Designing an antibody Fv against PqqD

The binder covers a largely helical face of coenzyme PQQ synthesis protein D (PqqD) from Bacillaceae, where a hydrophobic patch lies beside a stretch rich in aspartates. All structures and binding effects here come from evaluating computer-built interfaces, not from measurement.

Target sequence: MSLKCECAKNINIVEIDNEWIIMDTENFTVTKVNAIGAYILEEVRGQRELEDIICNIADNYDVDLNTARSDVLIFLEELKGIGLIKNGRA

Starting Fv: VH: EVQLQQSGAELVRAGSSVKMSCKASGYTSDGQRMNWVKQRPGQGLEWIGYIIPNNDETKYNEKFKGKTTLTVDKSSSTAYMQLRSLTSEDSAVYFCARLEYDFYTPPTEYWGQGTTLTVSS VL: DISMTQGTSSLSARLGDRVTISCRASQDINKWLNWYQQKPDGTVSLLIYYGSSLASGVPSRFSGSGSGTDYSLTISTLEQEDIATYFCQQTLSSIRTFGGGTKLEIK

Predicted complex (target, then binder):
């Protein structure tokens, strides 16, 4: 399945002391994420296919694909809820 | 807490086969990969491959295809590695290792204590 | 295969020193790099994952940095228990590869 997501514009991702801060300079919000979350957001910003992101997480964290998919999809819904992501064009 | 207990040291003749074990205890997921790693004396670490306990899916480093077979017995939570056609190059310490994944917390990776294999000529 | 090179195989330092261990990949690995510690008794543990993130329970004196092909592990204030051999490992490829290791000793 191919699901396209699109980042909100004017997003900056900054690593400070092993934490990742996402600054939305248009809506003036600040969101803290972990390493996996930062990776996902960077890949979405780079318009990488969602299935590739899921596969890479499964490989890099030694976890089965279904678990990785579930975690990624749940996380993306959280980001949509706070306006950092929206459904994109295919 | 997850613990990985490996079988004891082995002394075997060149040309024979050996099968060593790695028993997981504590709370673990069947979907996590069990990795195997080789360390020759005074040398670094070499990744051999993994097996996924819930479906027996394996992946091997090309150097170890034909040399190794990875299996698992889910009923005893025990992973096995068989090495065949042993030579002195196979003398090493062999580790099993398993990363404990959780999306929202930092991971922990558990390693067994290692199994020393000595291959005699 | 992606080769990993640790340029220093042995390093001596005093207690309290700042120590840096380097690792270079044969290609860009996009921060998919782990650091491992192997104690003298053979015990191996994960210190750093994804280039700079601390694994669970790892003291904050350890840090990882780098991008692209070049990565470093830093111990801000060396302690006796940090005597060990340190290995980098790339996780970009499902075929994992390790660096050759850097043995850290106390002067």
């Amino acid at each position: 399945m191919s699901l396209k997501c699109e980042c909100a514009k004017n997003i900056n991702i900054v690593e400070i002391d092993n934490e990742w801060i996402i600054m939305d300079t248009e809506n003036f919000t600040v969101t803290k994420v972990n390493a996996i979350g930062a990776y996902i957001l960077e890949e979405v910003r780079g318009q990488r296919e969602l299935e590739d992101i899921i596969c890479n997480i499964a490989d890099n964290y030694d976890v089965d694909l279904n678990t990785a998919r579930s975690d990624v999809l749940i996380f993306l819904e959280e980001l949509k809820g706070i306006g950092l992501i929206k459904n994109g064009r295919a | 807490e997850v613990q990985l207990q490996q079988s004891g040291a082995e002394l075997v003749r060149a040309g024979s086969s050996v099968k060593m074990s790695c028993k997981a205890s504590g709370y673990t997921s069947d979907g996590q990969r069990m990795n195997w790693v080789k360390q020759r004396p005074g040398q670094g670490l070499e990744w051999i491959g993994y097996i996924i306990p819930n479906n027996d899916e394996t992946k091997y480093n090309e150097k170890f295809k034909g040399k190794t077979t990875l299996t698992v017995d889910k009923s005893s939570s025990t992973a096995y590695m068989q090495l065949r056609s042993l030579t002195s190059e196979d003398s090493a310490v062999y580790f099993c290792a398993r990363l404990e994944y959780d999306f929202y917390t930092p991971p922990t990776e558990y390693w067994g204590q290692g199994t020393t294999l000595t291959v005699s000529s | 295969d992606i080769s990993m090179t640790q340029g220093t195989s042995s390093l001596s330092a005093r207690l309290g020193d700042r120590v840096t261990i380097s690792c270079r990949a044969s290609q860009d690995i996009n921060k998919w790099l782990n650091w491992y510690q192997q104690k003298p008794d053979g015990t191996v543990s994960l210190l750093i994952y994804y280039g700079s993130s601390l694994a669970s329970g790892v003291p904050s004196r350890f840090s990882g940095s780098g991008s692209g092909t070049d990565y470093s592990l830093t111990i801000s204030t060396l302690e006796q228990e940090d005597i060990a051999t340190y290995f980098c490992q790339q996780t970009l490829s499902s075929i994992r590869t390790f660096g050759g290791g850097t043995k850290l000793e106390i002067k």

Numbering runs sequentially along each chain. Binder residues are marked HC (heavy chain) or LC (light chain); unmarked numbered residues belong to the target. At the start, HC Phe103 rests against Ile36, Ile40 and Phe75, while HC Arg33 and LC Arg96 pair with Asp62. Each variant is built on the running best and compared with it.

1. Do HC Phe103 to Met and LC Ser53 to Val confer improved recognition of the target? Prediction: No, recognition worsens. Methionine keeps the hydrophobic contacts of this CDR-H3 position and adds Val72, and the CDR-L2 valine meets Trp20 and Ala35. However, HC Tyr101 loses packing against Thr67 and Asp71, and LC Lys31 loses its salt bridge to Glu15. A flexible chain may fill the patch less well than a ring, though the two replacements are not separated here.

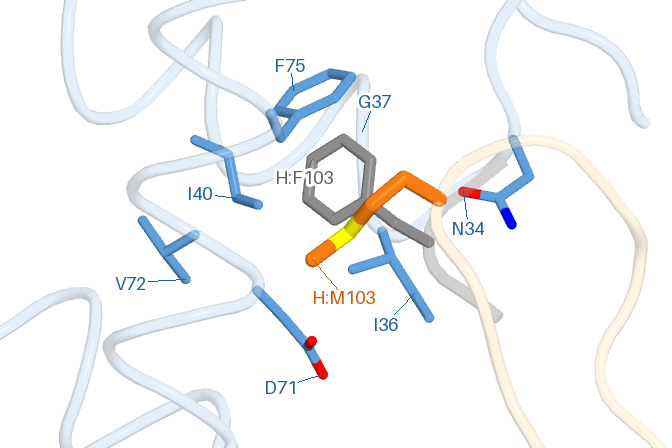
HC Phe103 to Met near Ile36, Ile40 and Phe75, with the old binder overlaid on the new pose, the old side chain gray, the new one orange and target residues blue. The close-ups each come from a single predicted structure, whose polar contacts are dashed; the text counts only contacts that most of the models share.

2. Assuming the HC Asn54 to Ser variant were built, would it beat the running best at binding the target? Prediction: Probably not; they'd be even. Neither residue keeps a lasting hold on the target from this CDR-H2 position, so shortening the side chain seems to cost nothing.

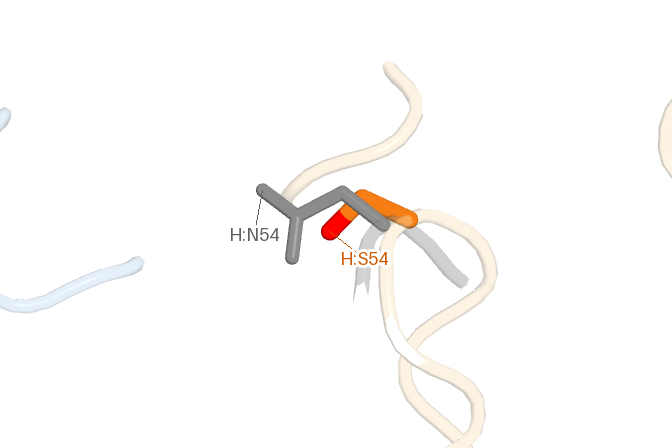
HC Asn54 to Ser, with no target residue near enough to show.

3. Any binding penalty from HC Gly31 to Leu? Prediction: None, and no bonus either. In CDR-H1, a hydrogen bond between the glycine and Asp64 backbones gives way to leucine packing against Asp64, apparently an even trade.

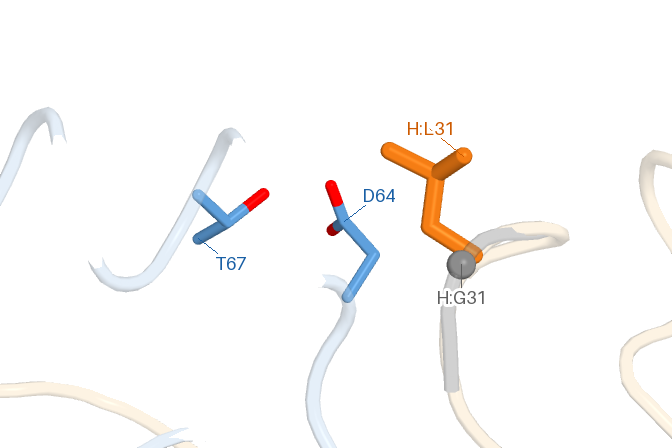
HC Gly31 to Leu, with Asp64 and Thr67.

4. Briefly: LC Thr91 to Ser and binding? Prediction: No effect. Both CDR-L3 residues offer a hydroxyl and both hydrogen-bond to Asn60, so the methyl group looks dispensable. A new contact between LC Tyr50 and Trp20 brings no net gain.

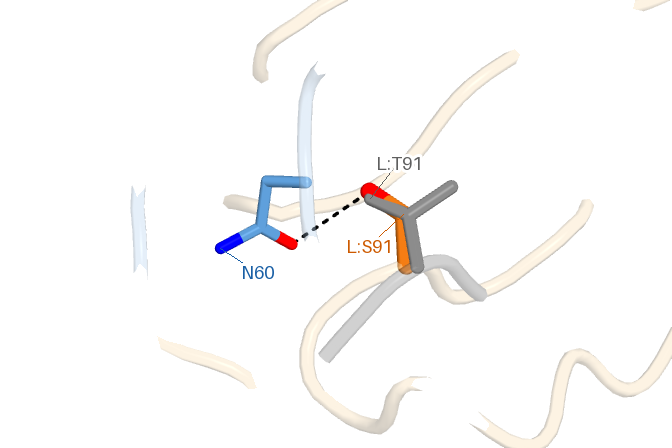
LC Thr91 to Ser, with Asn60.

5. Good or bad for binding: LC Lys31 to Arg? Prediction: Good. This CDR-L1 position keeps its salt bridge to Glu15 and now also lies against Trp20. Arginine's flat, charged end suits an acid beside an aromatic ring, which may outweigh the lost backbone bond between HC Gly31 and Asp64. This variant becomes the running best.

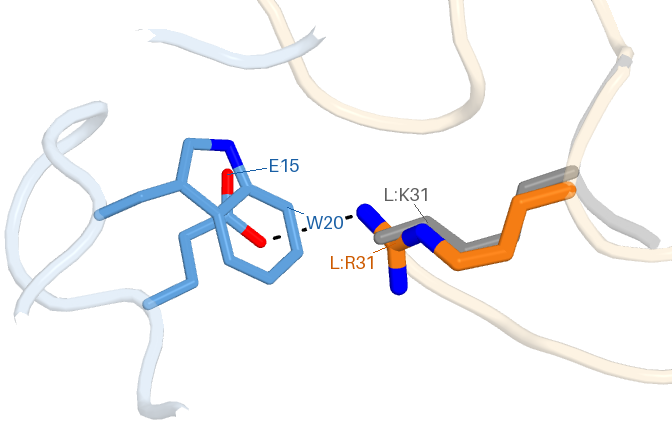
LC Lys31 to Arg, with Glu15 and Trp20.

6. Does HC Tyr104 to His confer improved recognition of the target? Prediction: No; recognition is unaffected. The CDR-H3 tyrosine hydrogen-bonds to Glu78, whereas the shorter histidine only grazes Asn34. The bond to Glu78 seems to be worth little.

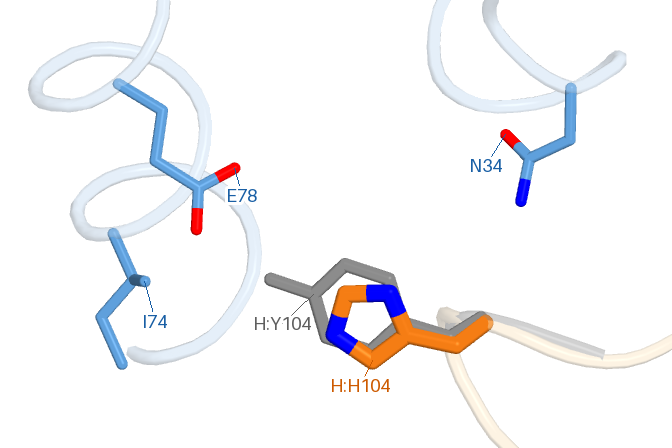
HC Tyr104 to His, with Asn34, Ile74 and Glu78.

7. Would an HC Gln32 to His variant, if built, bind better than the running best? Prediction: Probably not; they'd be level. Glutamine in CDR-H1 skims Tyr61, Asp62 and Val63. Histidine settles against Val63, but this added packing is evidently too modest to matter.

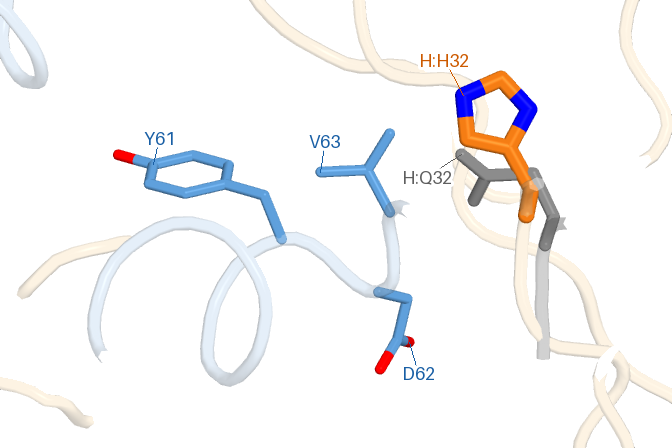
HC Gln32 to His, with Tyr61, Asp62 and Val63.

8. Any binding penalty from LC Ser53 to Val by itself? Prediction: None, and no bonus either. Valine turns glancing contacts with Asn18 and Trp20 into real packing. Its neighbor LC Ser52 switches its hydrogen bonding from Glu15 to Asn18, and LC Arg31 leaves Trp20, so gains and losses may cancel. This points toward the methionine as the cost in variant 1, although the background differs.

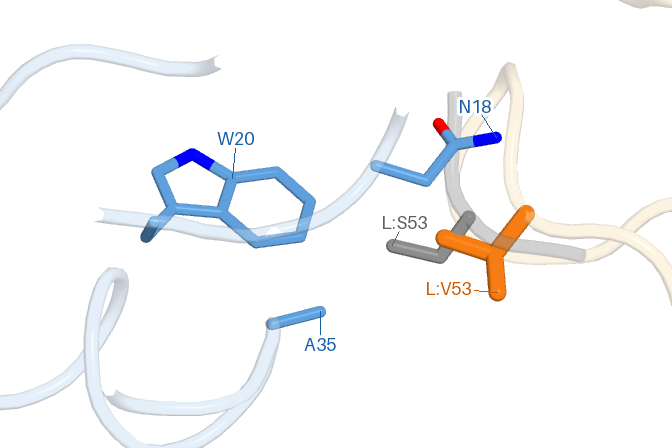
LC Ser53 to Val, with Asn18, Trp20 and Ala35.

9. Briefly: HC Asn35 to Trp and binding? Prediction: Impairs it. The CDR-H1 asparagine hydrogen-bonds to Asp62; tryptophan hardly reaches that residue, and HC Leu99 loses its packing there too. Even relief from the nearby like charge of HC Glu109 does not compensate. A bulky ring probably disrupts the polar pocket around Asp62.

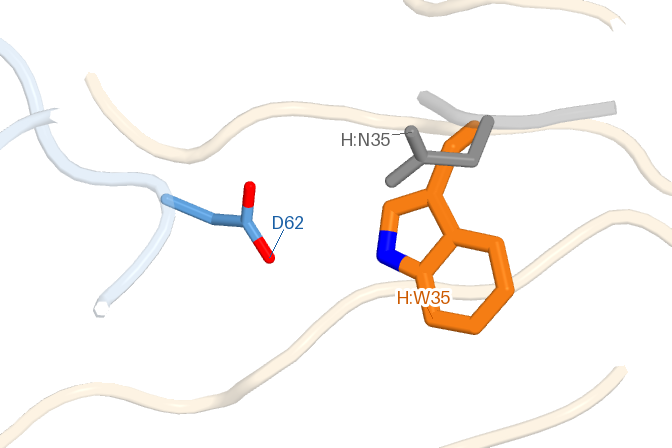
HC Asn35 to Trp, with Asp62.

10. Good or bad for binding: LC Leu92 to Gln? Prediction: Good. Both CDR-L3 residues only brush Asp59 and Asn60, though LC Arg96 gains packing against Asp59. An amide may suit this polar edge better than leucine, but the direct contacts do not explain the gain. The glutamine is carried forward.

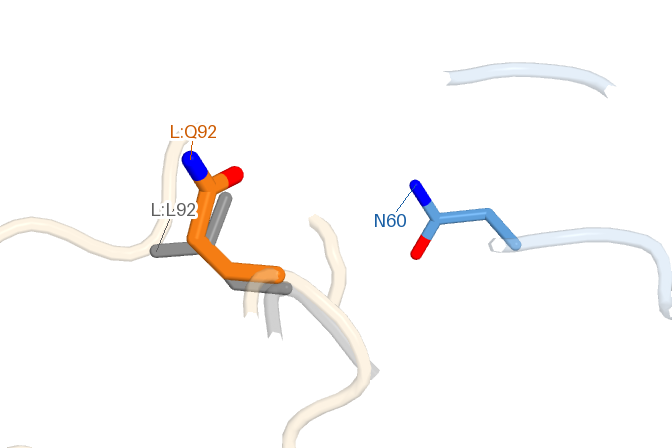
LC Leu92 to Gln, with Asn60.

11. Do HC Asp30 to Thr and LC Arg31 to Lys confer improved recognition? Prediction: No, recognition worsens. The CDR-H1 position stays clear of the target either way, while lysine here holds neither Glu15 nor Trp20. Together with variant 5, this suggests that giving up the arginine is the main cost.

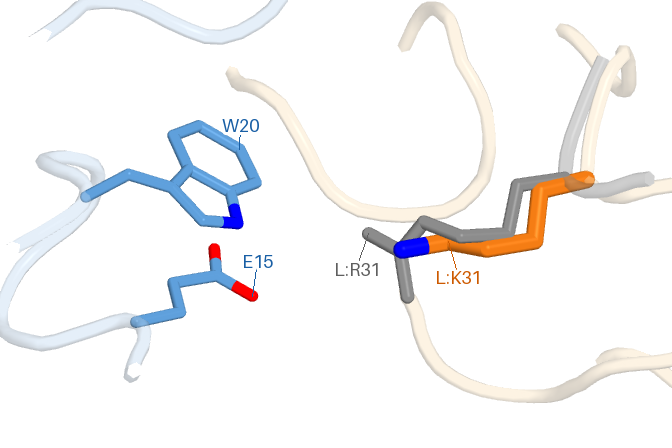
LC Arg31 to Lys, with Glu15 and Trp20.

12. Assuming a variant with HC Leu99 to Met and HC Phe103 to Leu were built, would it beat the running best? Prediction: Probably not; it would fall far short. Within CDR-H3, the methionine keeps Tyr61 but loses Asp62, and the leucine keeps Ile36, Ile40 and Phe75 but loses Asp71. LC Arg31 and LC Ser52 also release Glu15. The blame cannot be divided, but both variants lacking the phenyl ring fare worse.

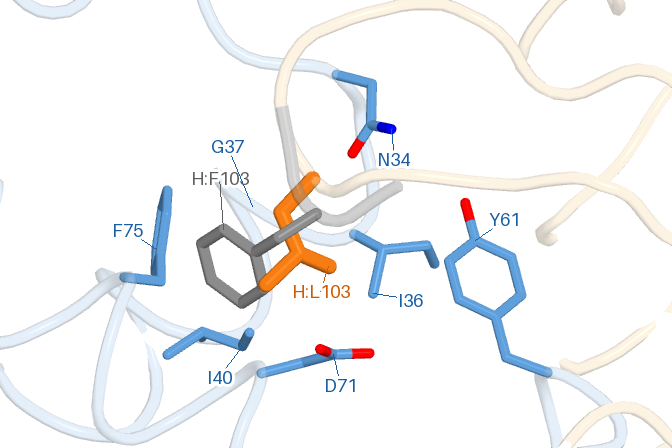
HC Phe103 to Leu near Ile36, Ile40, Asp71 and Phe75, with the old binder overlaid on the new pose.

13. Any binding penalty from HC Tyr104 to His with LC Leu54 to Thr? Prediction: None, and no bonus either. Histidine again gives up Glu78. In CDR-L2, threonine replaces leucine's packing against Asn18 with hydrogen bonds, so that residue appears to accept either kind of partner.

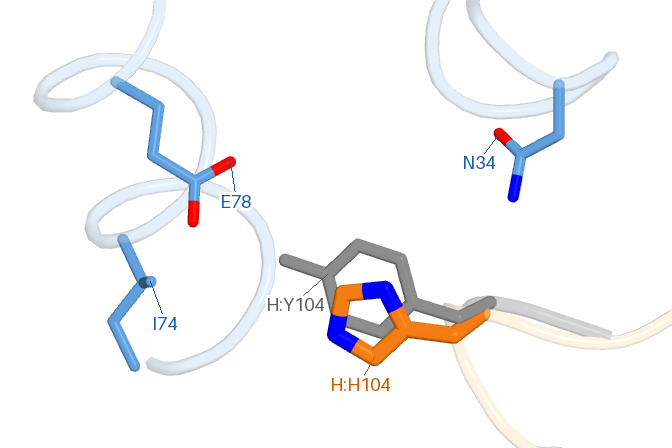
HC Tyr104 to His, with Asn34, Ile74 and Glu78.

14. Briefly: what do LC Tyr50 to Thr and LC Thr91 to Ser do to binding? Prediction: They impair it greatly. The CDR-L2 tyrosine lies against Ala35 and Tyr39, whereas threonine makes only faint contact with Ala35 and Tyr61. Serine still bonds to Asn60, but LC Arg96 loses Asp59 and LC Arg31 loses Trp20. Since the serine was harmless in variant 4, the missing ring is the likelier cause.

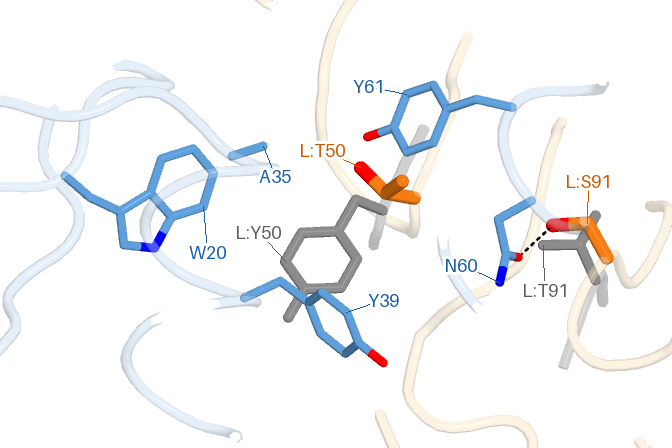
LC Tyr50 to Thr and LC Thr91 to Ser, with Trp20, Ala35, Tyr39, Asn60 and Tyr61.

15. Good or bad for binding: LC Ser53 to Ile? Prediction: Bad. Isoleucine presses against Asn18, Trp20 and Ala35, which serine only skims. Meanwhile LC Tyr50 loses Tyr39, LC Ser52 loses Glu15 and LC Leu54 loses Asn18. Valine causes some of the same losses but gives LC Ser52 a new partner; the larger isoleucine may unsettle the loop without that compensation.

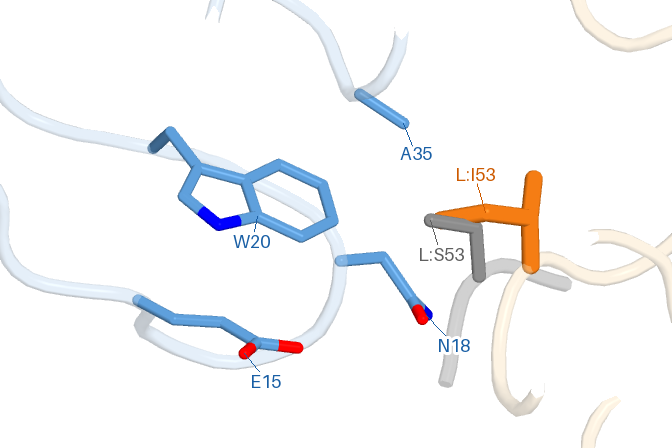
LC Ser53 to Ile, with Glu15, Asn18, Trp20 and Ala35.

16. Does HC Asp102 to Ser confer improved recognition of the target? Prediction: Yes, recognition improves. The CDR-H3 aspartate has no stable partner, whereas the serine's backbone hydrogen-bonds to Asn34 and Tyr61. HC Arg33 gains a bond to the Ala58 backbone and HC Asn54 one to Asp64, although HC Phe103 loses its bond to Asn34 and LC Arg31 its salt bridge. Removing a negative charge may let the loop settle against this acidic face. The serine joins the running best.

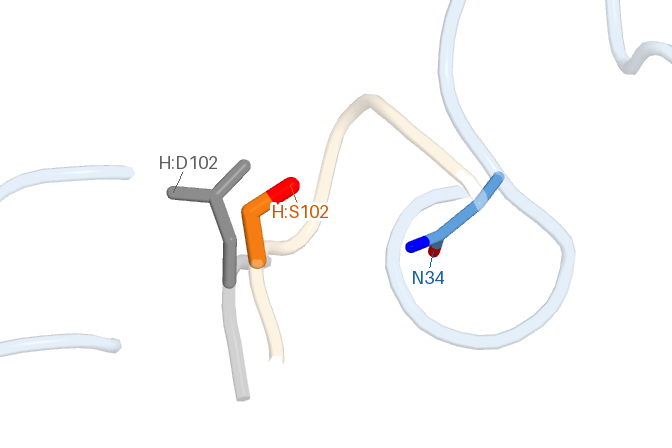
HC Asp102 to Ser near Asn34, with the old binder overlaid on the new pose.

17. If HC Glu100 to Arg and LC Trp32 to Asn were built in together, would the variant outbind the running best? Prediction: Most likely, yes. The CDR-H3 position has no persistent target contact before or after, though reversing its charge may suit the acidic surface. In CDR-L1, asparagine gives up tryptophan's packing against Ile36 and Tyr39 but adds a hydrogen bond to Asn60. LC Arg96 gains a bond to the Asn60 backbone, while HC Arg33 loses its salt bridge to Asp59. Neither replacement can be credited alone, and both are kept.

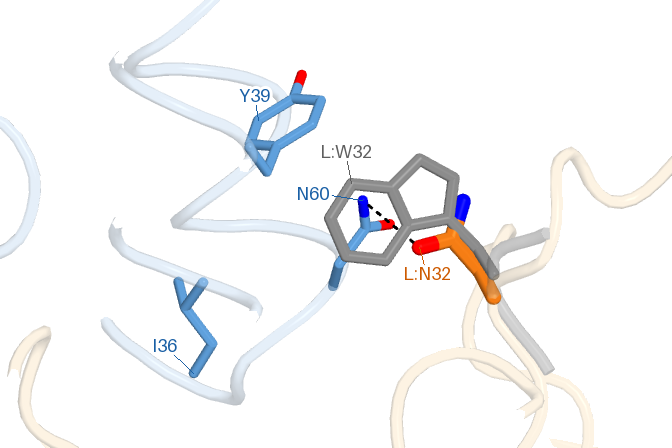
LC Trp32 to Asn, with Ile36, Tyr39 and Asn60.

Variant 17 is the overall best. It carries HC Glu100 to Arg, HC Asp102 to Ser, LC Lys31 to Arg, LC Trp32 to Asn and LC Leu92 to Gln. Its interface is modelled with confidence, and it is predicted to bind far better than the starting design.

Final Fv: VH: EVQLQQSGAELVRAGSSVKMSCKASGYTSDGQRMNWVKQRPGQGLEWIGYIIPNNDETKYNEKFKGKTTLTVDKSSSTAYMQLRSLTSEDSAVYFCARLRYSFYTPPTEYWGQGTTLTVSS VL: DISMTQGTSSLSARLGDRVTISCRASQDINRNLNWYQQKPDGTVSLLIYYGSSLASGVPSRFSGSGSGTDYSLTISTLEQEDIATYFCQQTQSSIRTFGGGTKLEIK

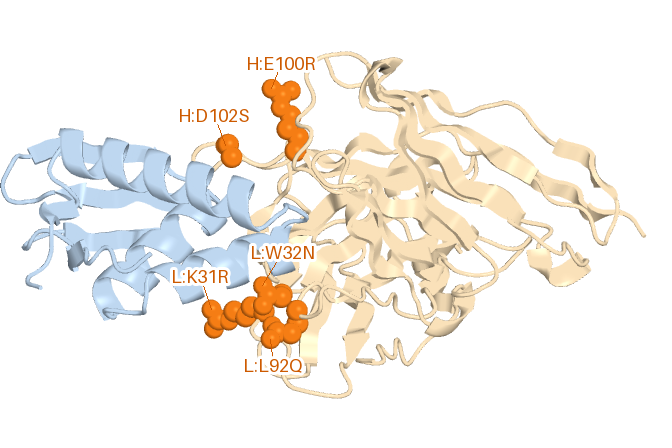
The whole final complex, with the target pale blue, the binder pale orange and side chains that differ from the start as orange spheres.

What does this target want from a binder? The predictions favor an aromatic ring at HC Phe103 against Ile36, Ile40, Val72 and Phe75, with the surrounding CDR-H3 backbone bonded to Asn34. They favor compact, polar HC Asn35 at Asp62. HC Arg33 and LC Arg96 supply positive charge there and HC Tyr101 bonds to Asp71, though none of these three is varied.

On the light chain, the predictions favor the ring of LC Tyr50, arginine over lysine at LC position 31 (although their earlier contacts fade in the final model), and polar LC Gln92 near Asn60. Uncharged HC Ser102 is preferred to an acid, and HC Arg100 with LC Asn32 is favored as a pair. They argue against bulk at HC position 35, isoleucine at LC position 53 and, less certainly, trading HC Phe103 or LC Tyr50 for a non-aromatic side chain. Extra packing at the edges alone brings no predicted gain.